# Designing a minibinder against UPF0178 protein NIES30_05630

The target is the bacterial UPF0178 protein NIES30_05630.

Target sequence: MQIWVDADACPNVIKEILFRAAKRVEMKTTLVANQELQIPGSPYIDAVLVRSGLDVADSYIVQHLQSGDLVITADIPLAAEAIEKGAYALNPRGEFYDRGNIRERLSMRNFLTELRSGGVETGGPPPFSQRDTAAFANQLDRFLTKHKK

Starting binder sequence: SMEEVFKKMTNKEIIEELKKYLERLQKGEVTLKIVREMQQAANVMREQGVHSSYLFQVMILPQTMENIIKKGLDEKDMKRAIELMSIFLKKL

Predicted starting complex, target first:
């Protein structure tokens, strides 16, 4: 099992939590981005620089993803592909995607996109907060405790 | 406003009130009053510390419904918003 991080939209505070967790549980963690990342020196933490482009980082993660892996992403289409491959998907706000919710979440995302293109204003989630950081750390720790080893 | 009424309720009771509003929308009672009261109910649940991944969808949909109504009430868009609200409210 390893952790894949869609790092282009991942807050720095969430990356720091992932770095500490990867070292603590000795779990390979690969951050994928189209910009160079600063990462700590560790046998458990790697970064992959991909070219710029639509879905290039997502495609890289899906191509290398294995059943039982964990994907960190806010991108619902990537989470859907991860779940189809028998992986887990956790967003930076500490919410797991699963087979029971992913289809409806994708439908909601597509609906809001269609409304916006038609000129209807839609609401959005609240700003990223310390509560989100705490929820992510808690959910990640519970997951790693359950699935490590 | 209904906000003070919702603050005296448990989150389970607020969810039941949201289901009643949703039934009225499903029957064709599509009014600004209903969708604004649904917004207040969802905001109170957030203030009371509801920790559910579906809460953001339950908050966003009544706001979106209000804007659909203000734009001239496309019935297909409203029907789809009501269907999504039904799905996410059941998961909450």
């Amino acid at each position: 099992m390893q952790i894949w991080v869609d790092a282009d939209a991942c807050p720095n505070v969430i990356k720091e939590i992932l770095f500490r967790a990867a070292k603590r549980v000795e779990m390979k963690t690969t951050l994928v981005a189209n910009q160079e990342l600063q990462i700590p020196g560790s046998p458990y933490i790697d970064a992959v620089l991909v070219r710029s482009g639509l879905d290039v980082a997502d495609s890289y993660i899906v191509q290398h993803l294995q059943s039982g892996d964990l994907v960190i992403t806010a991108d619902i289409p990537l989470a859907a592909e991860a779940i189809e491959k028998g992986a887990y998907a956790l967003n930076p706000r500490g919410e797991f995607y699963d087979r029971g919710n992913i289809r409806e979440r994708l439908s909601m995302r597509n609906f809001l996109t269609e409304l916006r293109s038609g000129g209807v204003e839609t609401g959005g989630p609240p700003p990223f907060s310390q509560r989100d950081t705490a929820a992510f750390a808690n959910q990640l720790d519970r997951f790693l405790t359950k699935h490590k080893k | 406003s209904m906000e003070e009424v919702f603050k005296k309720m448990t989150n389970k009771e607020i969810i039941e009130e949201l289901k009643k509003y949703l039934e009225r929308l499903q029957k064709g009672e599509v009014t600004l009053k209903i969708v604004r009261e649904m917004q207040q109910a969802a905001n109170v649940m957030r203030e009371q510390g509801v920790h559910s991944s579906y809460l953001f969808q339950v908050m966003i949909l009544p706001q979106t419904m209000e804007n659909i109504i203000k734009k001239g009430l496309d019935e297909k868009d409203m029907k789809r918003a009501i269907e999504l609200m039904s799905i996410f409210l059941k998961k909450l």

Every structure and binding outcome here is a computed prediction, not a measurement.

Trial 1. The mutation is G to A at position 49, a binder loop residue that only grazes the target's R131. It appears to have no effect on predicted binding. The alanine makes the same faint contact, so its added methyl group probably finds little to grip. The starting design remains the best design so far.

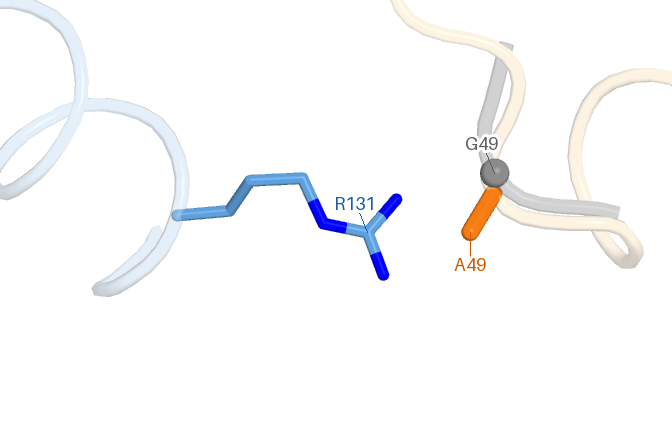
G to A at position 49 beside the target's R131, with the old side chain in gray, the new one in orange and target residues in blue. The close-ups each come from a single predicted structure, whose polar contacts are dashed; the text follows the consensus of the predictions, so the two can differ.

Trial 2. The mutation is T to M at position 64, in binder helix 4, where the threonine lightly brushes the target's L112, L115, T122 and G123. In this variant, the predicted hold on the target is much weaker. Methionine reaches the target's M108, F111, L112, L115 and T122, but the binder's I60 loses contact with M108. The longer side chain probably crowds a tight space, even though its chemistry suits these mostly hydrophobic neighbors. Threonine stays.

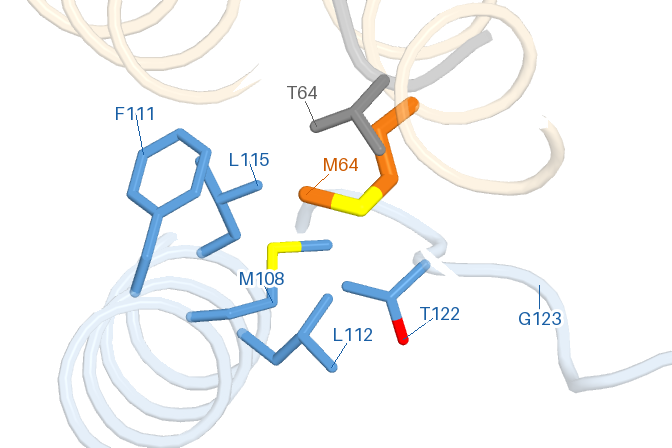
T to M at position 64, among the target's M108, F111, L112, L115, T122 and G123.

Trial 3. The mutation is Q to K at position 63, in helix 4, where the glutamine just reaches the target's G123. Predicted binding stays level. Lysine is equally marginal against G123, and its positive charge finds no partner. The mutation is not kept.

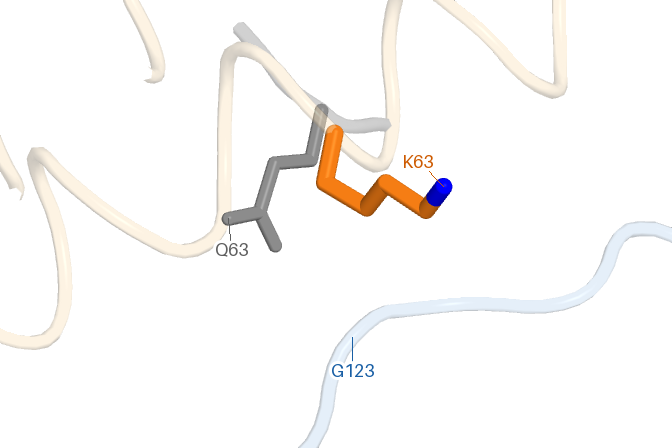
Q to K at position 63, near the target's G123.

Trial 4. The same glutamine, at the edge of the target's G123, now changes from Q to L at position 63. The variant is predicted to match the best design so far. Leucine also only skims G123, while the binder's Y54 stops resting against the target's N101. Polar, charged and hydrophobic residues fare alike at 63, which suggests that this side chain contributes little at this stage. Glutamine stays.

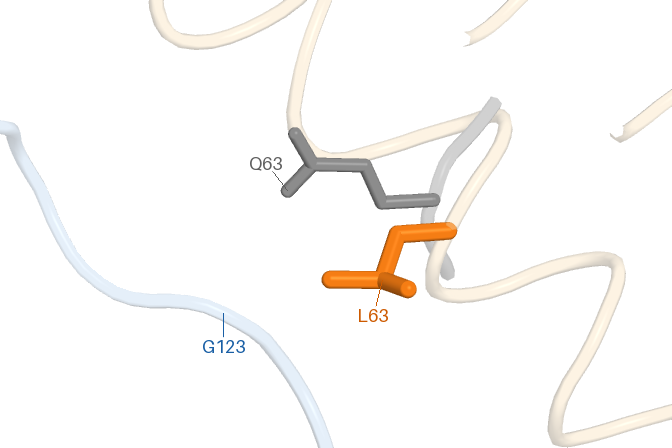
Q to L at position 63, near the target's G123.

Trial 5. The mutation is Y to D at position 54, in helix 4, where the tyrosine lies against the target's N101 and hydrogen-bonds to it. The variant is expected to surpass the best design so far. Aspartate gives up N101 and forms a salt bridge with the target's R105. Elsewhere, the binder's K91 gains contact with the target's E104, and its K71 loses a hydrogen bond to the target's G119 backbone. Both shifts also occur in trial 1 without benefit, so the new charge pairing is the likelier cause. D54 is carried forward.

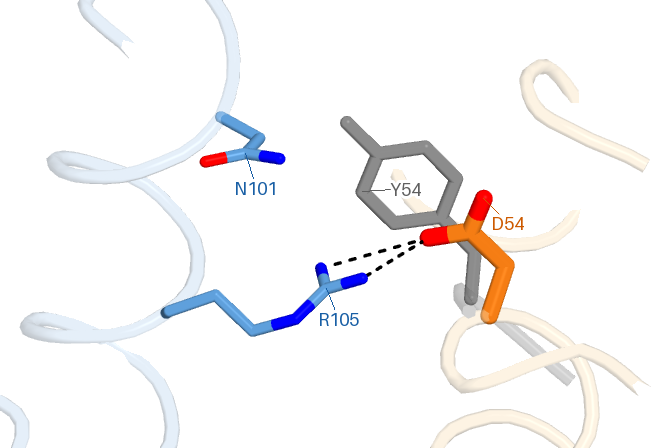
Y to D at position 54, with the target's N101 and R105.

Trial 6. The mutation is L to Y at position 61, in helix 4, where the leucine sits against the target's M108. It appears to impair predicted binding. Tyrosine still meets M108, but the binder's D54 loses its salt bridge to the target's R105. The binder's H51 also trades the target's R131 and D132 for the backbone of R93. The bulky ring probably shifts how the helix sits, and new contacts from the binder's S52 and L55 do not seem to compensate. Leucine stays.

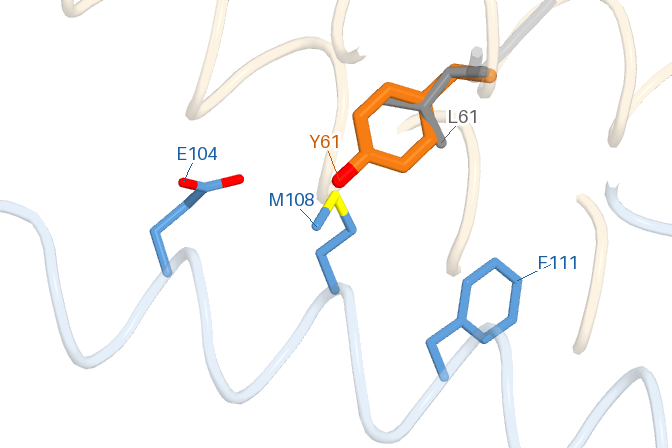
L to Y at position 61, with the target's E104, M108 and F111.

Trial 7. The mutation is P to T at position 62, a helix 4 residue with no lasting contact with the target. In this variant, the predicted hold on the target is stronger. Threonine makes no lasting contact either, but the binder's neighboring Q63 gains a hydrogen bond to the backbone of the target's G124. Proline lacks the backbone NH needed for regular helical hydrogen bonding, so replacing it may let the helix settle better against the target's loop. T62 is carried forward alongside D54.

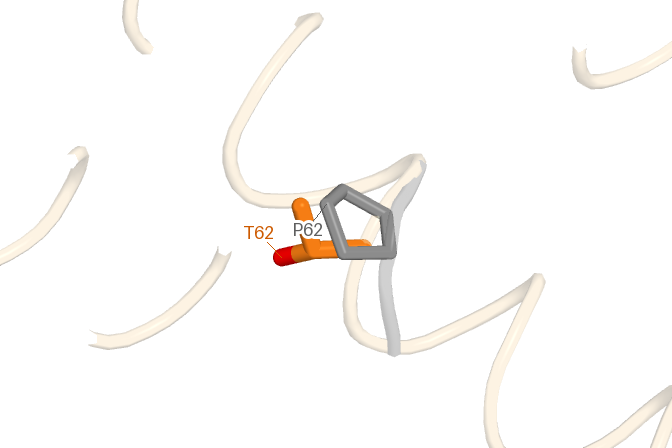
P to T at position 62, with no target residue near enough to be shown.

Trial 8. The mutation is T to L at position 64. In the best design so far, this threonine touches the target's T122 and hydrogen-bonds to the backbone of G123. Predicted binding drops sharply. Leucine contacts the target's F111, L112, L115 and T122 but cannot supply the side-chain hydrogen bond. The binder's I60 comes away from the target's L112 and G123, and its R46 from P126. As with methionine, extra bulk seems to gain local contacts at the expense of neighboring ones. Threonine stays.

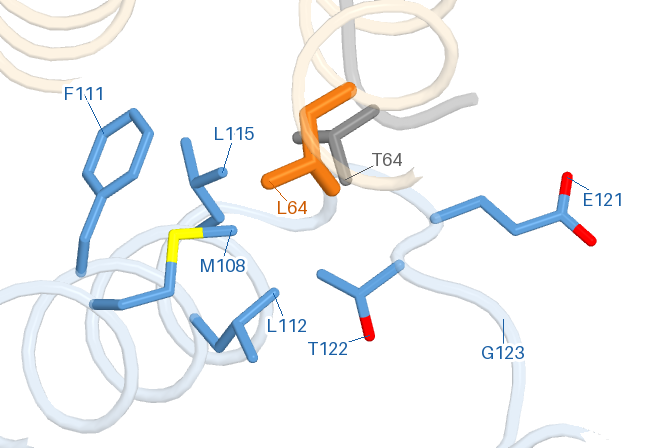
T to L at position 64, with the target's F111, L112, L115, T122 and G123 among the surrounding residues.

Trial 9. The mutation is R to T at position 80, in binder helix 5, where the arginine rests on the target's F111 and forms a salt bridge with E114. The variant is predicted to bind about as well as the best design so far. Threonine keeps the F111 contact and loses the salt bridge. That pairing may be worth little because water competes well for exposed charges. The mutation is not kept.

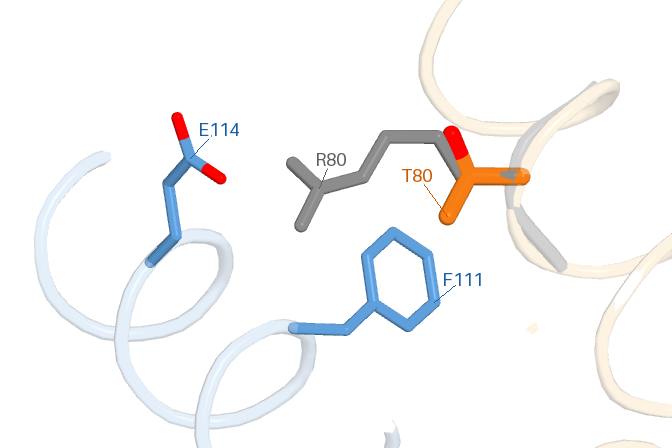
R to T at position 80, with the target's F111 and E114.

Trial 10. The mutation is H to K at position 51, a binder loop residue that touches the target's R131 and D132 and hydrogen-bonds to the latter. The variant is expected to fall short of the best design so far. Lysine retains only R131, and the binder's R46 loses its backbone hydrogen bond to that residue. Although lysine could in principle pair with D132, histidine's compact ring probably fits better and brings less positive charge near R131. Histidine stays.

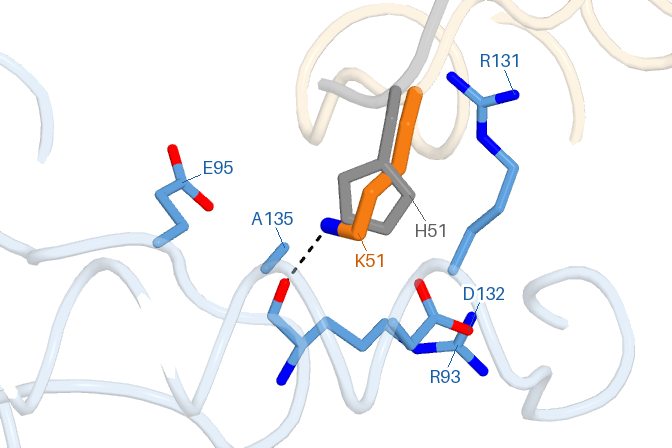
H to K at position 51, with the target's R93, E95, R131, D132 and A135.

Trial 11. The mutation is K to R at position 91, in helix 5, where the lysine hydrogen-bonds to the backbone of the target's G100 and forms a salt bridge with E104. It appears to leave predicted binding unaffected. Arginine preserves both interactions and adds contact with the target's N101, but it also approaches the like-charged R105 of the target. Gain and repulsion may cancel. Lysine stays.

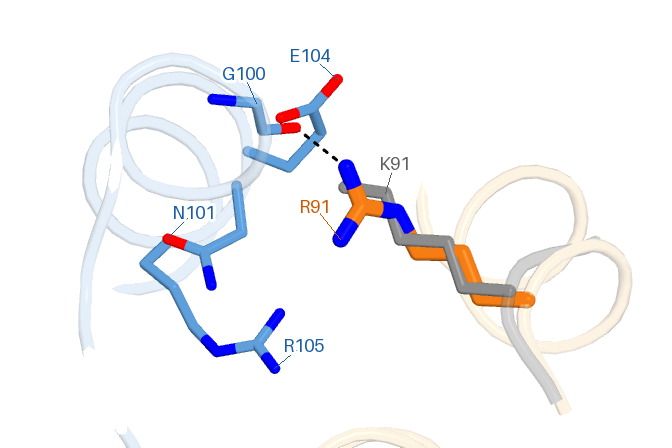
K to R at position 91, with the target's G100, N101, E104 and R105.

Trial 12. The mutation is N to R at position 67, in helix 4, where the asparagine lies against the target's E121 and hydrogen-bonds to its backbone. In this variant, the predicted hold on the target is essentially unchanged. Arginine stays in contact with E121, without the hydrogen bond and without forming a salt bridge. The lost bond therefore seems dispensable, and the mutation is not kept.

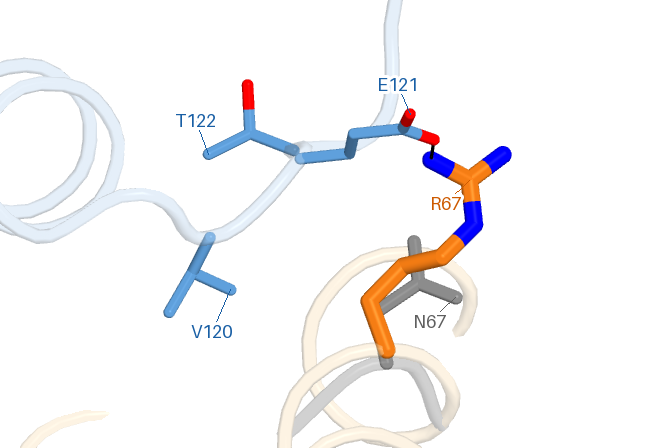
N to R at position 67, beside the target's V120, E121 and T122.

Trial 13. The mutation is F to H at position 88, in helix 5, where the phenylalanine presses against the target's E104 and M108. Predicted binding stays level. Histidine only grazes the target's E104 and R105, while the binder's Q57 gains contact with M108. That may make up for the smaller, more polar ring, though the contacts alone do not settle it. Phenylalanine stays.

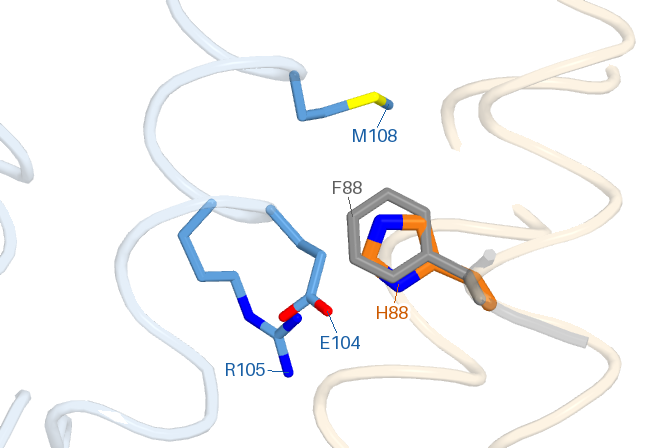
F to H at position 88, with the target's E104, R105 and M108.

Trial 14. The mutation is I to R at position 60, in helix 4, where the isoleucine nestles between the target's M108 and L112 and its loop residues G123, G124 and P125. The best design so far is predicted to remain the better binder by a wide margin. Arginine keeps M108, L112 and G124 and hydrogen-bonds to the G123 backbone, but comes close to the target's positive R116. The binder's M59 loses the target's P126, and its Q63 loses G123 and G124. A long, charged side chain probably suits this hydrophobic site poorly and disturbs the fit of the loop. Isoleucine stays.

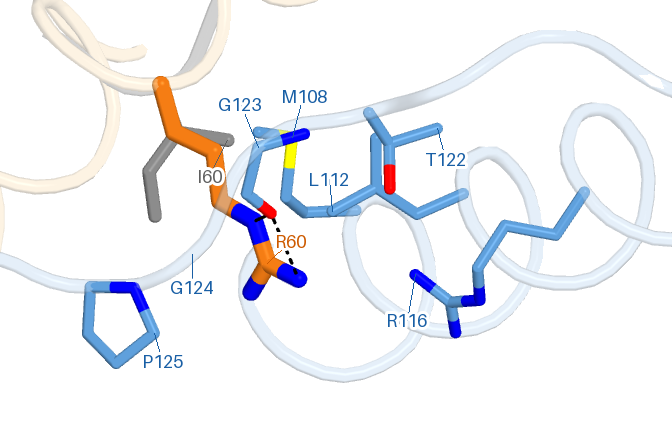
I to R at position 60, with the target's M108, L112, R116, G123, G124 and P125.

Trial 15. The mutation is R to Y at position 46, in binder helix 3, where the arginine touches the target's P126 and its backbone hydrogen-bonds to R131. The variant is expected to surpass the best design so far. Tyrosine keeps both interactions and also lies against R131. The binder's V50 gains a backbone hydrogen bond to R131, while its K91 loses the bond to the target's G100. Aromatic rings pair well with proline and arginine, and removing a positive charge near R131 may also help. Y46 is carried forward with D54 and T62.

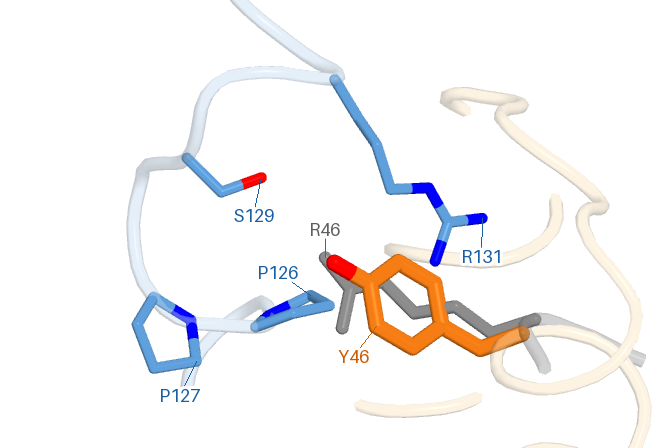
R to Y at position 46, with the target's P126, P127, S129 and R131.

Trial 16. The mutation is N to K at position 67, where the asparagine still touches the target's E121 and hydrogen-bonds to its backbone. It appears to make no difference to predicted binding. Lysine exchanges that bond for a salt bridge with E121, and the binder's K91 regains its bond to the target's G100. Together with the arginine variant, this suggests that the exact polar interaction at 67 matters little. Asparagine stays.

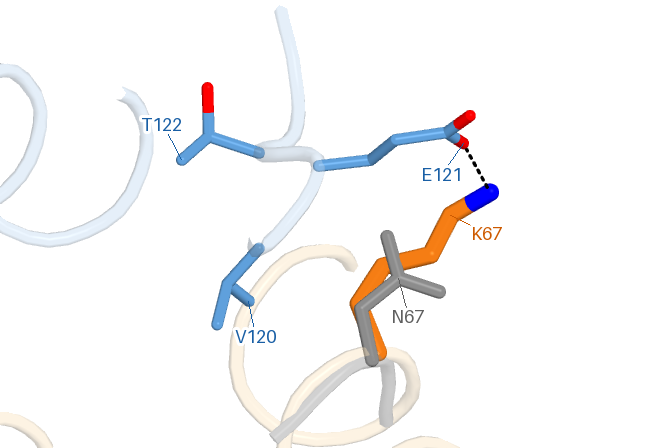
N to K at position 67, beside the target's V120, E121 and T122.

Trial 17. The mutation is V to R at position 50, a binder loop residue whose backbone hydrogen-bonds to the target's R131. In this variant, the predicted hold on the target is about the same. Arginine makes the same bond, probably because a main-chain interaction depends little on the side chain attached. The mutation is not kept.

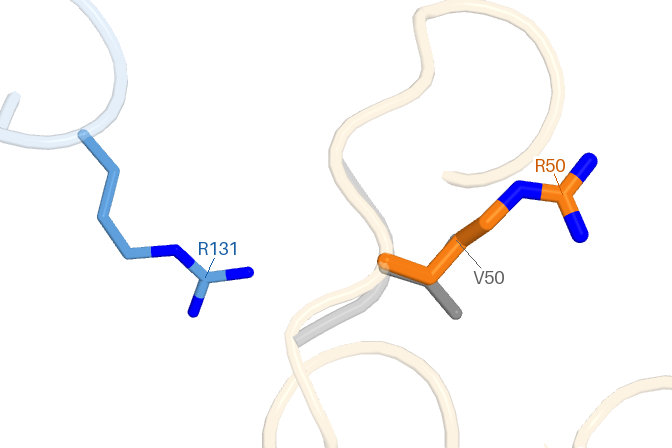
V to R at position 50, near the target's R131.

Trial 18. The mutation is D to N at position 77, in helix 5, where the aspartate rests against the target's L115. Predicted binding stays level. Asparagine has nearly the same shape and keeps the contact, so the charge seems unimportant here. Aspartate stays.

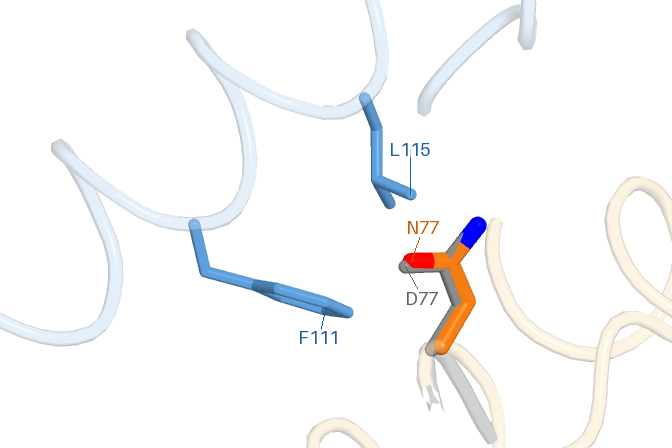
D to N at position 77, with the target's F111 and L115.

The best design overall comes from trial 15 and carries R to Y at position 46, Y to D at position 54 and P to T at position 62. It is predicted to bind far better than the starting design, and its modelled interface is confident.

Final binder sequence: SMEEVFKKMTNKEIIEELKKYLERLQKGEVTLKIVREMQQAANVMYEQGVHSSDLFQVMILTQTMENIIKKGLDEKDMKRAIELMSIFLKKL

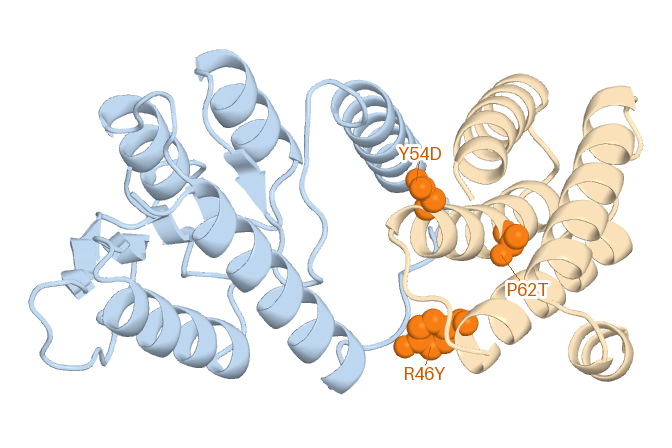
The whole final complex, with the target in pale blue, the binder in pale orange and the side chains that differ from the start as orange spheres.

The predictions favor a binder that covers the target's hydrophobic M108, F111, L112 and L115 while fitting closely against its loop from E121 to P126. At the center, they favor a compact hydrophobic residue at binder position 60, leucine over tyrosine at 61, and a small threonine at 64 that can hydrogen-bond to the loop's backbone. The binder's F56, M59, I68, A81 and L84 extend this surface, though they go untested. Position 62 does better with threonine than with proline, apparently through the shape of the helix.

Around the target's P126, R131 and D132, the predictions favor an aromatic ring at binder position 46, histidine at 51, and backbone hydrogen bonds from 46, 49 and 50 to R131. They also favor aspartate at 54, near the target's R105, although that salt bridge is not among the final model's contacts. Binder positions 49, 50, 63, 67, 77, 80, 88 and 91 tolerate the substitutions tried, with no predicted gain.

The changes to avoid, on these predictions, are above all a larger hydrophobic residue at 64 or arginine at 60, followed by tyrosine at 61 and lysine at 51. Extra contacts from one side chain do not appear to pay when they cost its neighbors their fit against the target.